A binder at this site has to cover exposed hydrophobic side chains, satisfy the backbone hydrogen bonds of an extended loop, and accommodate the acidic residues on the flanking helices. The target is a prevent-host-death family protein from Pseudomonadota. Every structure and every verdict on binding here comes from computation, with no experiment behind it.

Target sequence: METFSIRDLRDRTGDLVRGAEAGELALVAKHGRPVFLALPFDETLVREGVLAALALKLFATDVVSLGKAARIARLSQEAFITLCGTHGVAVVRYGADELQKELEDMNGVPGR

Starting minibinder, 63 residues: MKQSRKERLYDFKLLIKVIVKEHNPKNEKQFVKAFKKYAKTPAGKIYMEKLTKKLYKKIKKEQ

Computed backbone of the complex, before any changes:
Amino acid sequence: METFSIRDLRDRTGDLVRGAEAGELALVAKHGRPVFLALPFDETLVREGVLAALALKLFATDVVSLGKAARIARLSQEAFITLCGTHGVAVVRYGADELQKELEDMNGVPGR
Amino acid sequence: MKQSRKERLYDFKLLIKVIVKEHNPKNEKQFVKAFKKYAKTPAGKIYMEKLTKKLYKKIKKEQ
Repeated sequence: METFSIRDLRDRTGDLVRGAEAGELALVAKHGRPVFLALPFDETLVREGVLAALALKLFATDVVSLGKAARIARLSQEAFITLCGTHGVAVVRYGADELQKELEDMNGVPGR
Repeated sequence: MKQSRKERLYDFKLLIKVIVKEHNPKNEKQFVKAFKKYAKTPAGKIYMEKLTKKLYKKIKKEQ
């Protein structure tokens, strides 16, 4: 997710528009403080509505957790995971090392 | 770290529940195929696949 300053709204309008045309969420900040989000008007928004589209884009860019994204979308976490699968948004993006650690912690998996 | 370990484990378990419910995998191969739909990594696909098979076996053992 790219962050734009208030000055960027004047000076980089083309970049903002190109990002939105590519389906990219943009954050607009004043003096480094978030003020508003620019949500692309794309197929995801048309199909799923604003809350789900926003939640998907925030989750896809690691801005919010799974639980937070589900709350934003007003869906159960299970329904939000299904929605991610429909839109090609990964629920797990960490490397194999992180998965191996979770397996080892779950039940003392024999493995070195 | 973005999440606690407990939150991450909960999310993994919830993902597995969704995969079982939505895709109804009948064997390790089907489970791995379904899991890849929701999990992405730039490298280590074969290693990730082996870990995913271990996860499936644990889930079936606990049922």

In the starting model, the binder's first helix reaches from target Glu78 to Met106. Binder Tyr38 and Lys40, at the end of the second helix and just beyond it, pair with the target backbone at Val91 and Val92, while the third helix covers target Leu99 and Leu103.

Each variant is made from the parent sequence, meaning the best design so far, and compared with it. All changes are in the binder, and any residue mentioned with a number of 59 or higher is the target's.

## Variant 1: positions 14 and 51

With asparagine in place of Leu14 and phenylalanine in place of Leu51, predicted affinity falls sharply. In the parent, Leu14 lies against target Gln77, Glu78 and Ile81, and Leu51 against Ala96, Leu99, Gln100 and Leu103. The variant cannot be placed reliably, so lost hydrophobic surface at 14 and crowding at 51 are only possibilities.

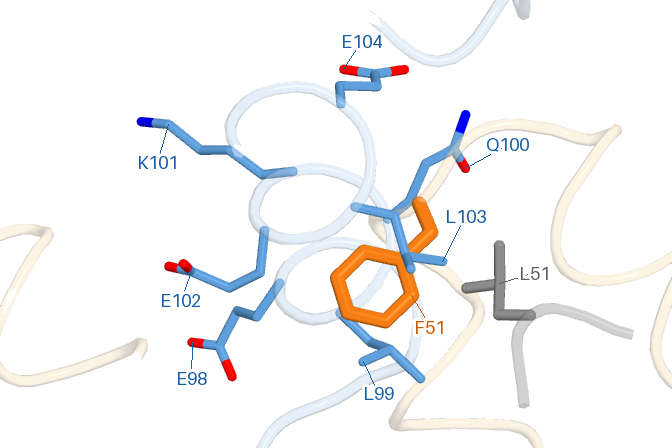
Phenylalanine in place of Leu51, overlaid on the parent's pose near target Leu99 and Leu103, with the old side chain gray, the new one orange and target residues blue. Throughout, dashed lines are the polar contacts of just the one model drawn; some don't hold up in repeat predictions, and the text doesn't count them.

## Variant 2: positions 10 and 15

Histidine in place of Tyr10 and phenylalanine in place of Leu15 are computed to be strongly unfavorable. Both sit on the first helix, where Tyr10 grazes target Gln77 and Leu15 rests on Val92. A ring may fit poorly in the leucine's space, but there is no dependable model of the complex to check.

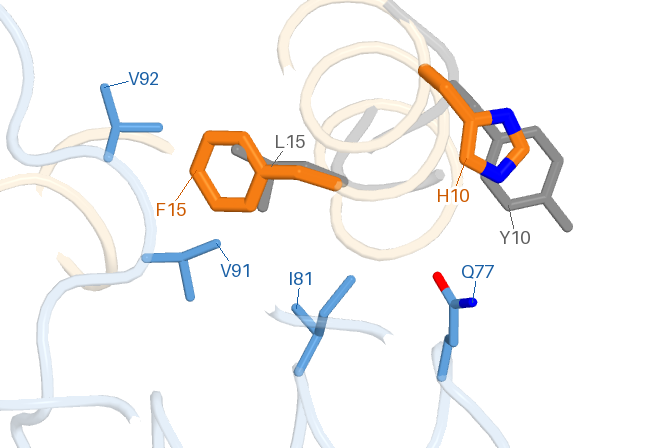
Phenylalanine in place of Leu15 and histidine in place of Tyr10, with target Gln77, Ile81, Val91 and Val92.

## Variant 3: positions 38 and 39

Phenylalanine in place of Tyr38 and valine in place of Ala39 leave predicted affinity about the same. Phe38 keeps the packing against target Ile81, Gly85 and Val91 and the backbone pairing, which suggests the hydroxyl is dispensable. Val39, like the alanine, only skims the target. The parent sequence stays.

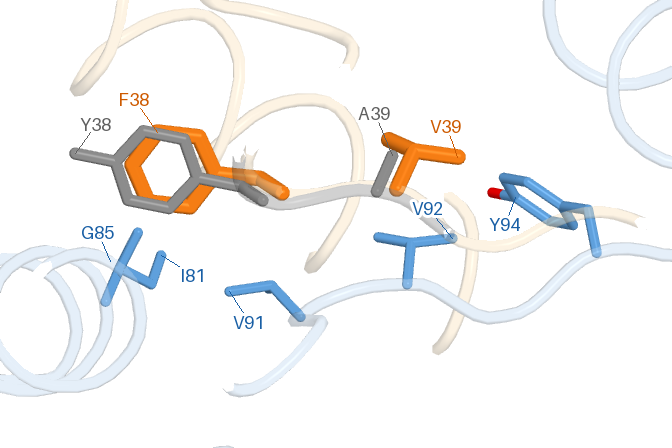
Phenylalanine in place of Tyr38 and valine in place of Ala39, with target Ile81, Gly85, Val91 and Val92.

## Variant 4: positions 9 and 37

Phenylalanine in place of Leu9, with methionine in place of Lys37, is predicted to diminish binding. Phe9 extends the leucine's contact with target Met106 to Tyr94, Leu99 and Glu102. However, Met37 lets go of Gly85, and binder Lys40 loses its backbone hydrogen bond to Val92. Those losses may outweigh the added packing.

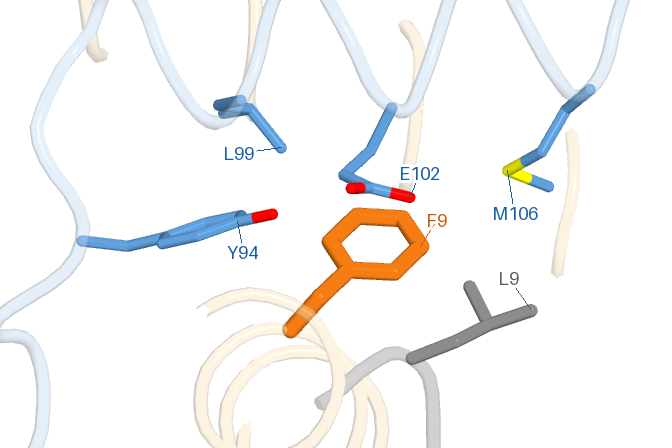
Phenylalanine in place of Leu9, with target Tyr94, Leu99, Glu102 and Met106.

## Variant 5: positions 10 and 15

Histidine in place of Tyr10, now with methionine in place of Leu15, makes predicted affinity fall steeply. No trustworthy complex emerges. Since flexible methionine fares as badly as phenylalanine, ring bulk alone is an unlikely explanation. Leucine's shape may matter against target Val92, or the shared histidine near Gln77 may be responsible.

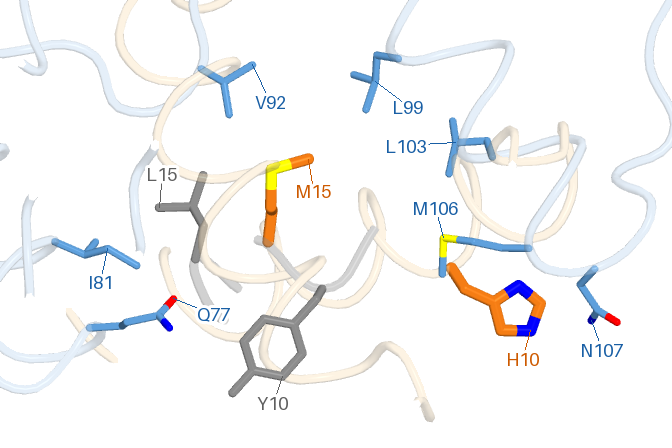
Methionine in place of Leu15 and histidine in place of Tyr10, overlaid on the parent's pose near target Gln77, Ile81 and Val92.

## Variant 6: positions 21 and 38

Phenylalanine in place of Lys21 and threonine in place of Tyr38 are predicted to diminish binding greatly. The binder's placement becomes uncertain. Lys21 only brushes target Glu78 in the parent, whereas Tyr38 covers Ile81, Gly85 and Val91. Phenylalanine is tolerated at 38, so losing the ring is a plausible cause, though it is not tested alone.

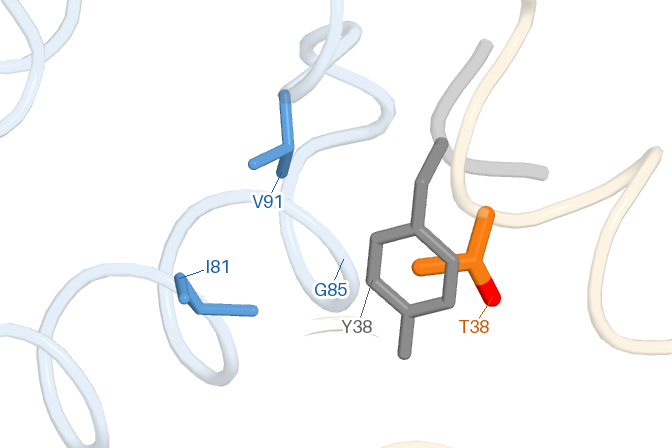
Threonine in place of Tyr38, with target Ile81, Gly85 and Val91.

## Variant 7: positions 12 and 54

With isoleucine in place of Phe12 and arginine in place of Lys54, predicted affinity rises. Ile12 keeps target Val92 and exchanges Leu99 and Glu102 for Tyr94. Where Lys54 hardly reaches Leu103, Arg54 lies along Met106 and hydrogen-bonds to Asn107, as suits its longer, donor-rich side chain.

Binder Thr41 also gains a hydrogen bond to the Tyr94 backbone and packing against Tyr94 and Leu99, although Leu14 loses Glu78 and Ile81. Either change could account for the gain, and both enter the parent sequence.

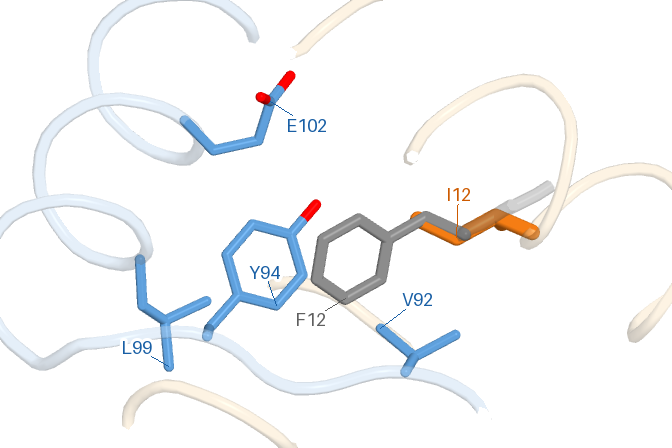
Isoleucine in place of Phe12, with target Val92, Tyr94, Leu99 and Glu102.

## Variant 8: positions 40 and 43

Methionine in place of Lys40 and leucine in place of Ala43 are computed to be highly unfavorable. These loop positions keep their contacts, including the backbone pairing at 40 and target Ala96 at 43, and Met40 adds Arg93. Between them, Thr41 loses its packing against Tyr94 and Leu99, which may contribute but hardly explains so large a drop.

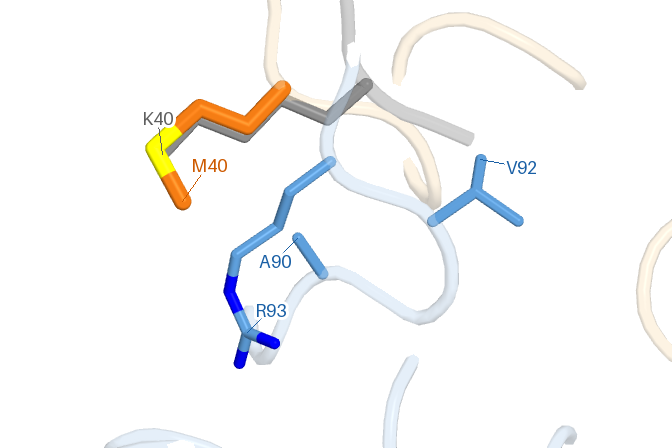
Methionine in place of Lys40, with target Ala90, Val92 and Arg93.

## Variant 9: positions 22 and 42

Given isoleucine in place of Glu22 and glycine in place of Pro42, predicted affinity falls a long way. The model settles on no clear arrangement. Isoleucine cannot make the glutamate's hydrogen bond to target Thr82, and glycine may loosen the loop where proline sits against Gly95 and Ala96.

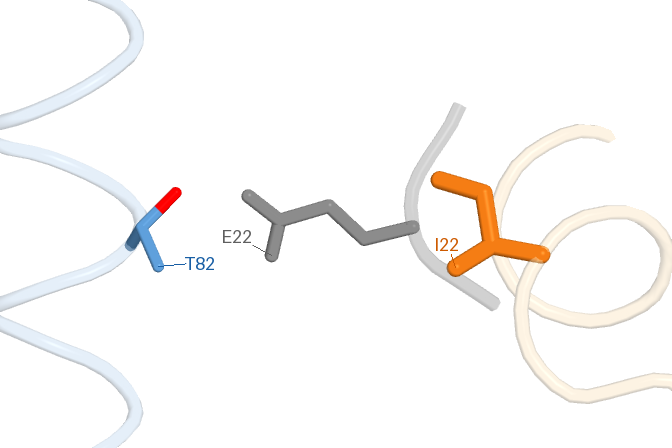
Isoleucine in place of Glu22, overlaid on the parent's pose beside target Thr82.

## Variant 10: positions 1 and 42

Isoleucine in place of Met1 and tyrosine in place of Pro42 are predicted to diminish binding. Met1 scarcely meets target Asp62, while Ile1 pairs with its backbone and contacts Val63 and Val64. Tyr42 trades proline's packing on Gly95 and Ala96 for a backbone bond to Tyr94. The cost may lie in Thr41's lost packing or the broken salt bridge from binder Arg5 to Glu102.

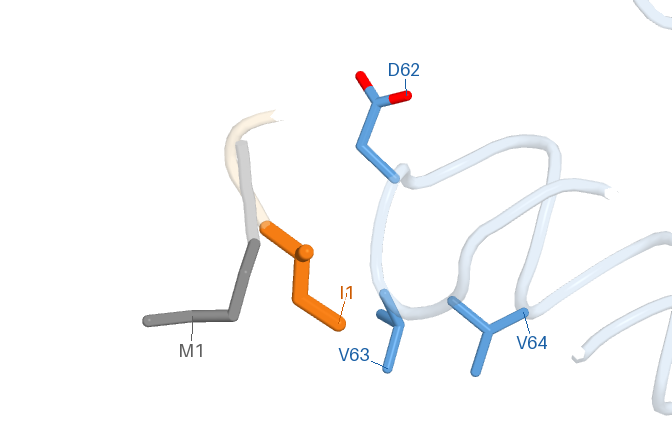
Isoleucine in place of Met1, with target Asp62, Val63 and Val64.

## Variant 11: positions 40 and 51

The combination of isoleucine in place of Lys40 and glutamine in place of Leu51 is computed to be very unfavorable. The binder shifts, and positions 40 and 41 lose their hydrogen bonds to the target's Tyr94 backbone. Leu51 now spans Tyr94, Leu99, Leu103 and Met106 in the parent, but Gln51 retains only Leu103. A polar amide probably suits this greasy patch poorly.

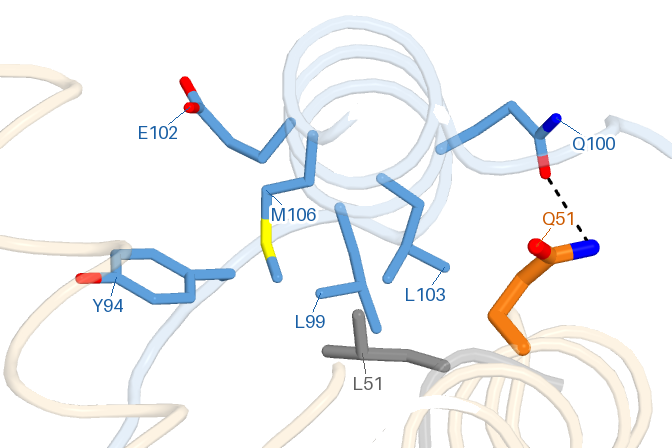
Glutamine in place of Leu51, with target Tyr94, Leu99, Leu103 and Met106.

## Variant 12: positions 1 and 47

Glutamine in place of Met1 and leucine in place of Tyr47 are predicted to boost binding. Position 1 still only grazes target Asp62. On the third helix, Leu47 keeps Leu99 and Leu103 and gives up Gln100. An aliphatic side chain may nest better between those leucines, but no new contact explains the gain. Both changes carry forward.

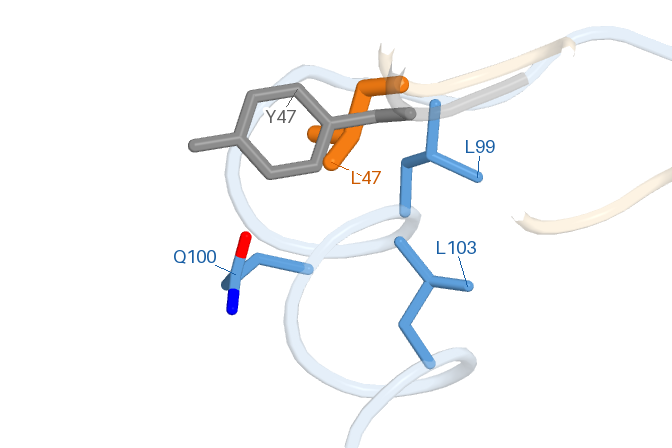
Leucine in place of Tyr47, with target Leu99, Gln100 and Leu103.

## Variant 13: positions 8 and 47

With phenylalanine in place of Arg8 and valine in place of Leu47, predicted affinity falls markedly. Phe8 touches target Tyr94 and Glu102 but cannot reproduce arginine's salt bridge to Glu98 or its hydrogen bond to the Arg93 backbone. The shorter Val47 no longer reaches Leu103. Either loss could be costly.

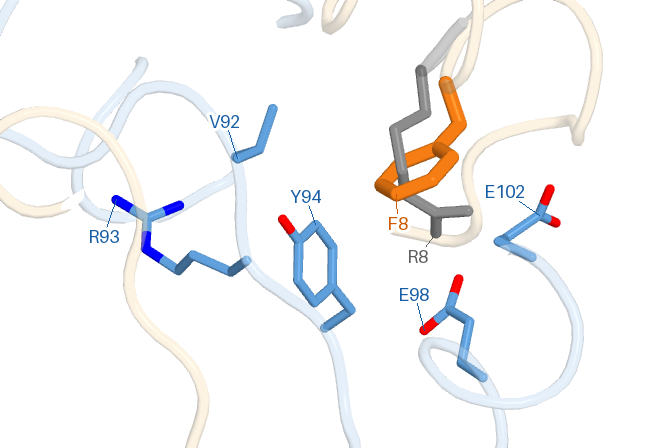
Phenylalanine in place of Arg8, with target Arg93, Tyr94, Glu98 and Glu102.

## Variant 14: positions 7 and 51

Alanine in place of Glu7 and isoleucine in place of Leu51 are predicted to diminish binding severely, leaving no reliable complex. Glu7 has no consistent target contact in the parent, so suspicion falls on position 51, where branching nearer the backbone may spoil the fit against target Tyr94, Leu99, Leu103 and Met106. An indirect effect of the alanine remains possible.

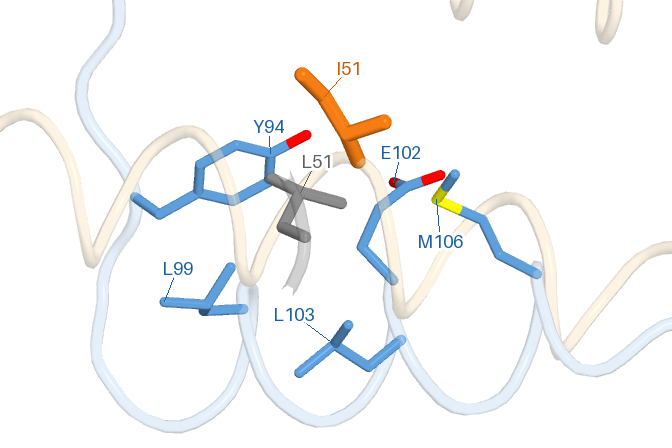
Isoleucine in place of Leu51, overlaid on the parent's pose among target Tyr94, Leu99, Leu103 and Met106.

## Variant 15: positions 1 and 11

Serine in place of Gln1 and asparagine in place of Asp11 are computed to be favorable. Ser1 stays marginal, near target Asp62. Asn11 keeps Leu66, adds packing against Val91 and hydrogen-bonds to its backbone. An amide can donate to a carbonyl where a carboxylate cannot, which may underlie the gain. Binder Gln3 also bonds to the Val91 and Arg93 backbone, and Tyr10 to Gln77. Both changes join the parent sequence.

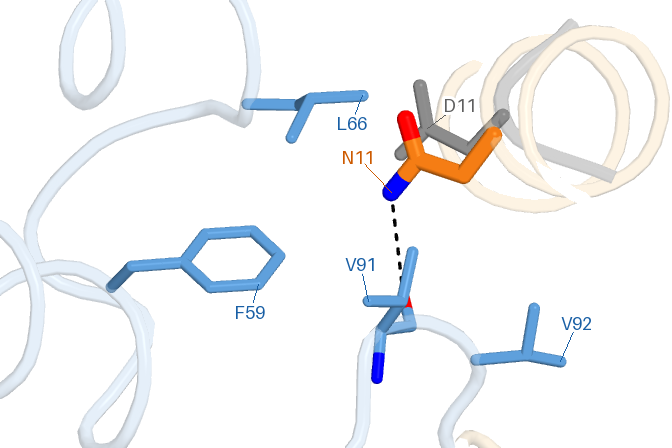
Asparagine in place of Asp11, with target Phe59, Leu66, Val91 and Val92.

## Variant 16: positions 21 and 48

Serine in place of Lys21 and leucine in place of Met48 are computed to be roughly neutral. Ser21 loses the salt bridge that lysine now makes with target Glu78, while Leu48 firms up a glancing contact with Leu99. The effects may cancel, or both may be small. Neither change is kept.

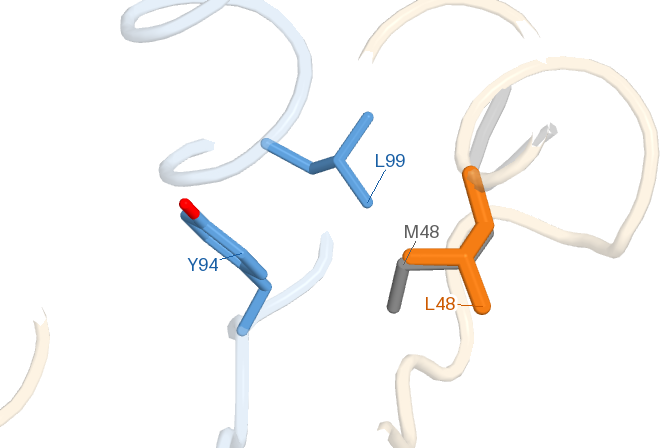
Leucine in place of Met48, with target Tyr94 and Leu99.

## Variant 17: positions 8 and 42

With glutamate in place of both Arg8 and Pro42, predicted affinity falls sharply. Glu8 keeps the hydrogen bond to the target's Arg93 backbone but loses Tyr94 and the salt bridge to Glu98, which may now repel it. Glu42 comes away from Gly95 and Ala96, and binder Gln3 and Tyr10 lose their hydrogen bonds to the target.

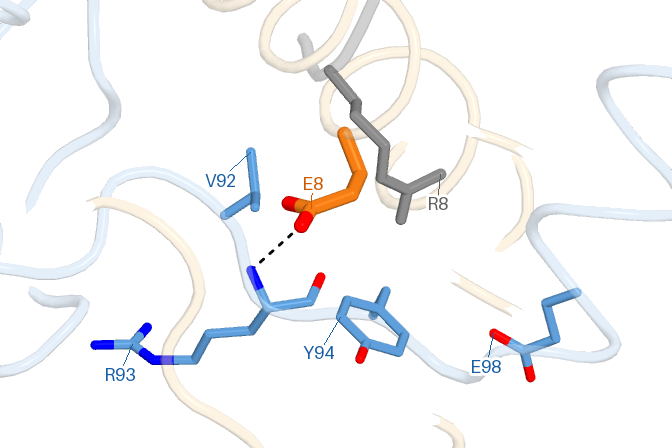
Glutamate in place of Arg8, with target Val92, Arg93, Tyr94 and Glu98.

## What the target wants

The best design is variant 15, predicted to bind far better than the start and differing from it at Ser1, Asn11, Ile12, Leu47 and Arg54.

Final sequence: SKQSRKERLYNIKLLIKVIVKEHNPKNEKQFVKAFKKYAKTPAGKILMEKLTKRLYKKIKKEQ

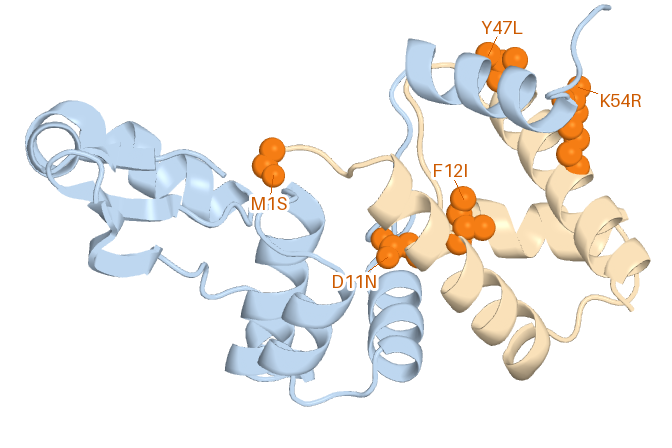
The whole final complex, with the target pale blue, the binder pale orange and side chains that differ from the start as orange spheres.

Because changes come in pairs, preferences at single positions are inferences. Along the target's loop from Val91 to Tyr94, the predictions favor a binder that satisfies the backbone, through the main chain at positions 38 and 40 and through Gln3, Arg8, Asn11 and Thr41. Around those bonds they favor an aromatic ring at 38, isoleucine at 12, and a loop that retains Lys40, Pro42 and Ala43.

Over target Leu99, Leu103 and Met106, the predictions favor leucines at 47 and 51, bordered by Arg54 reaching Asn107 and Arg8 pairing with Glu98. They also favor leaving Tyr10, Leu14, Leu15 and Glu22 in place on the first helix.

The predictions disfavor variants that remove the positive charge at 8, lose the ring at 38, shorten Leu47, alter the shape or polarity of Leu51, or lift Thr41 off the target. Added hydrophobic bulk brings no predicted benefit when the contacts along the target's loop suffer.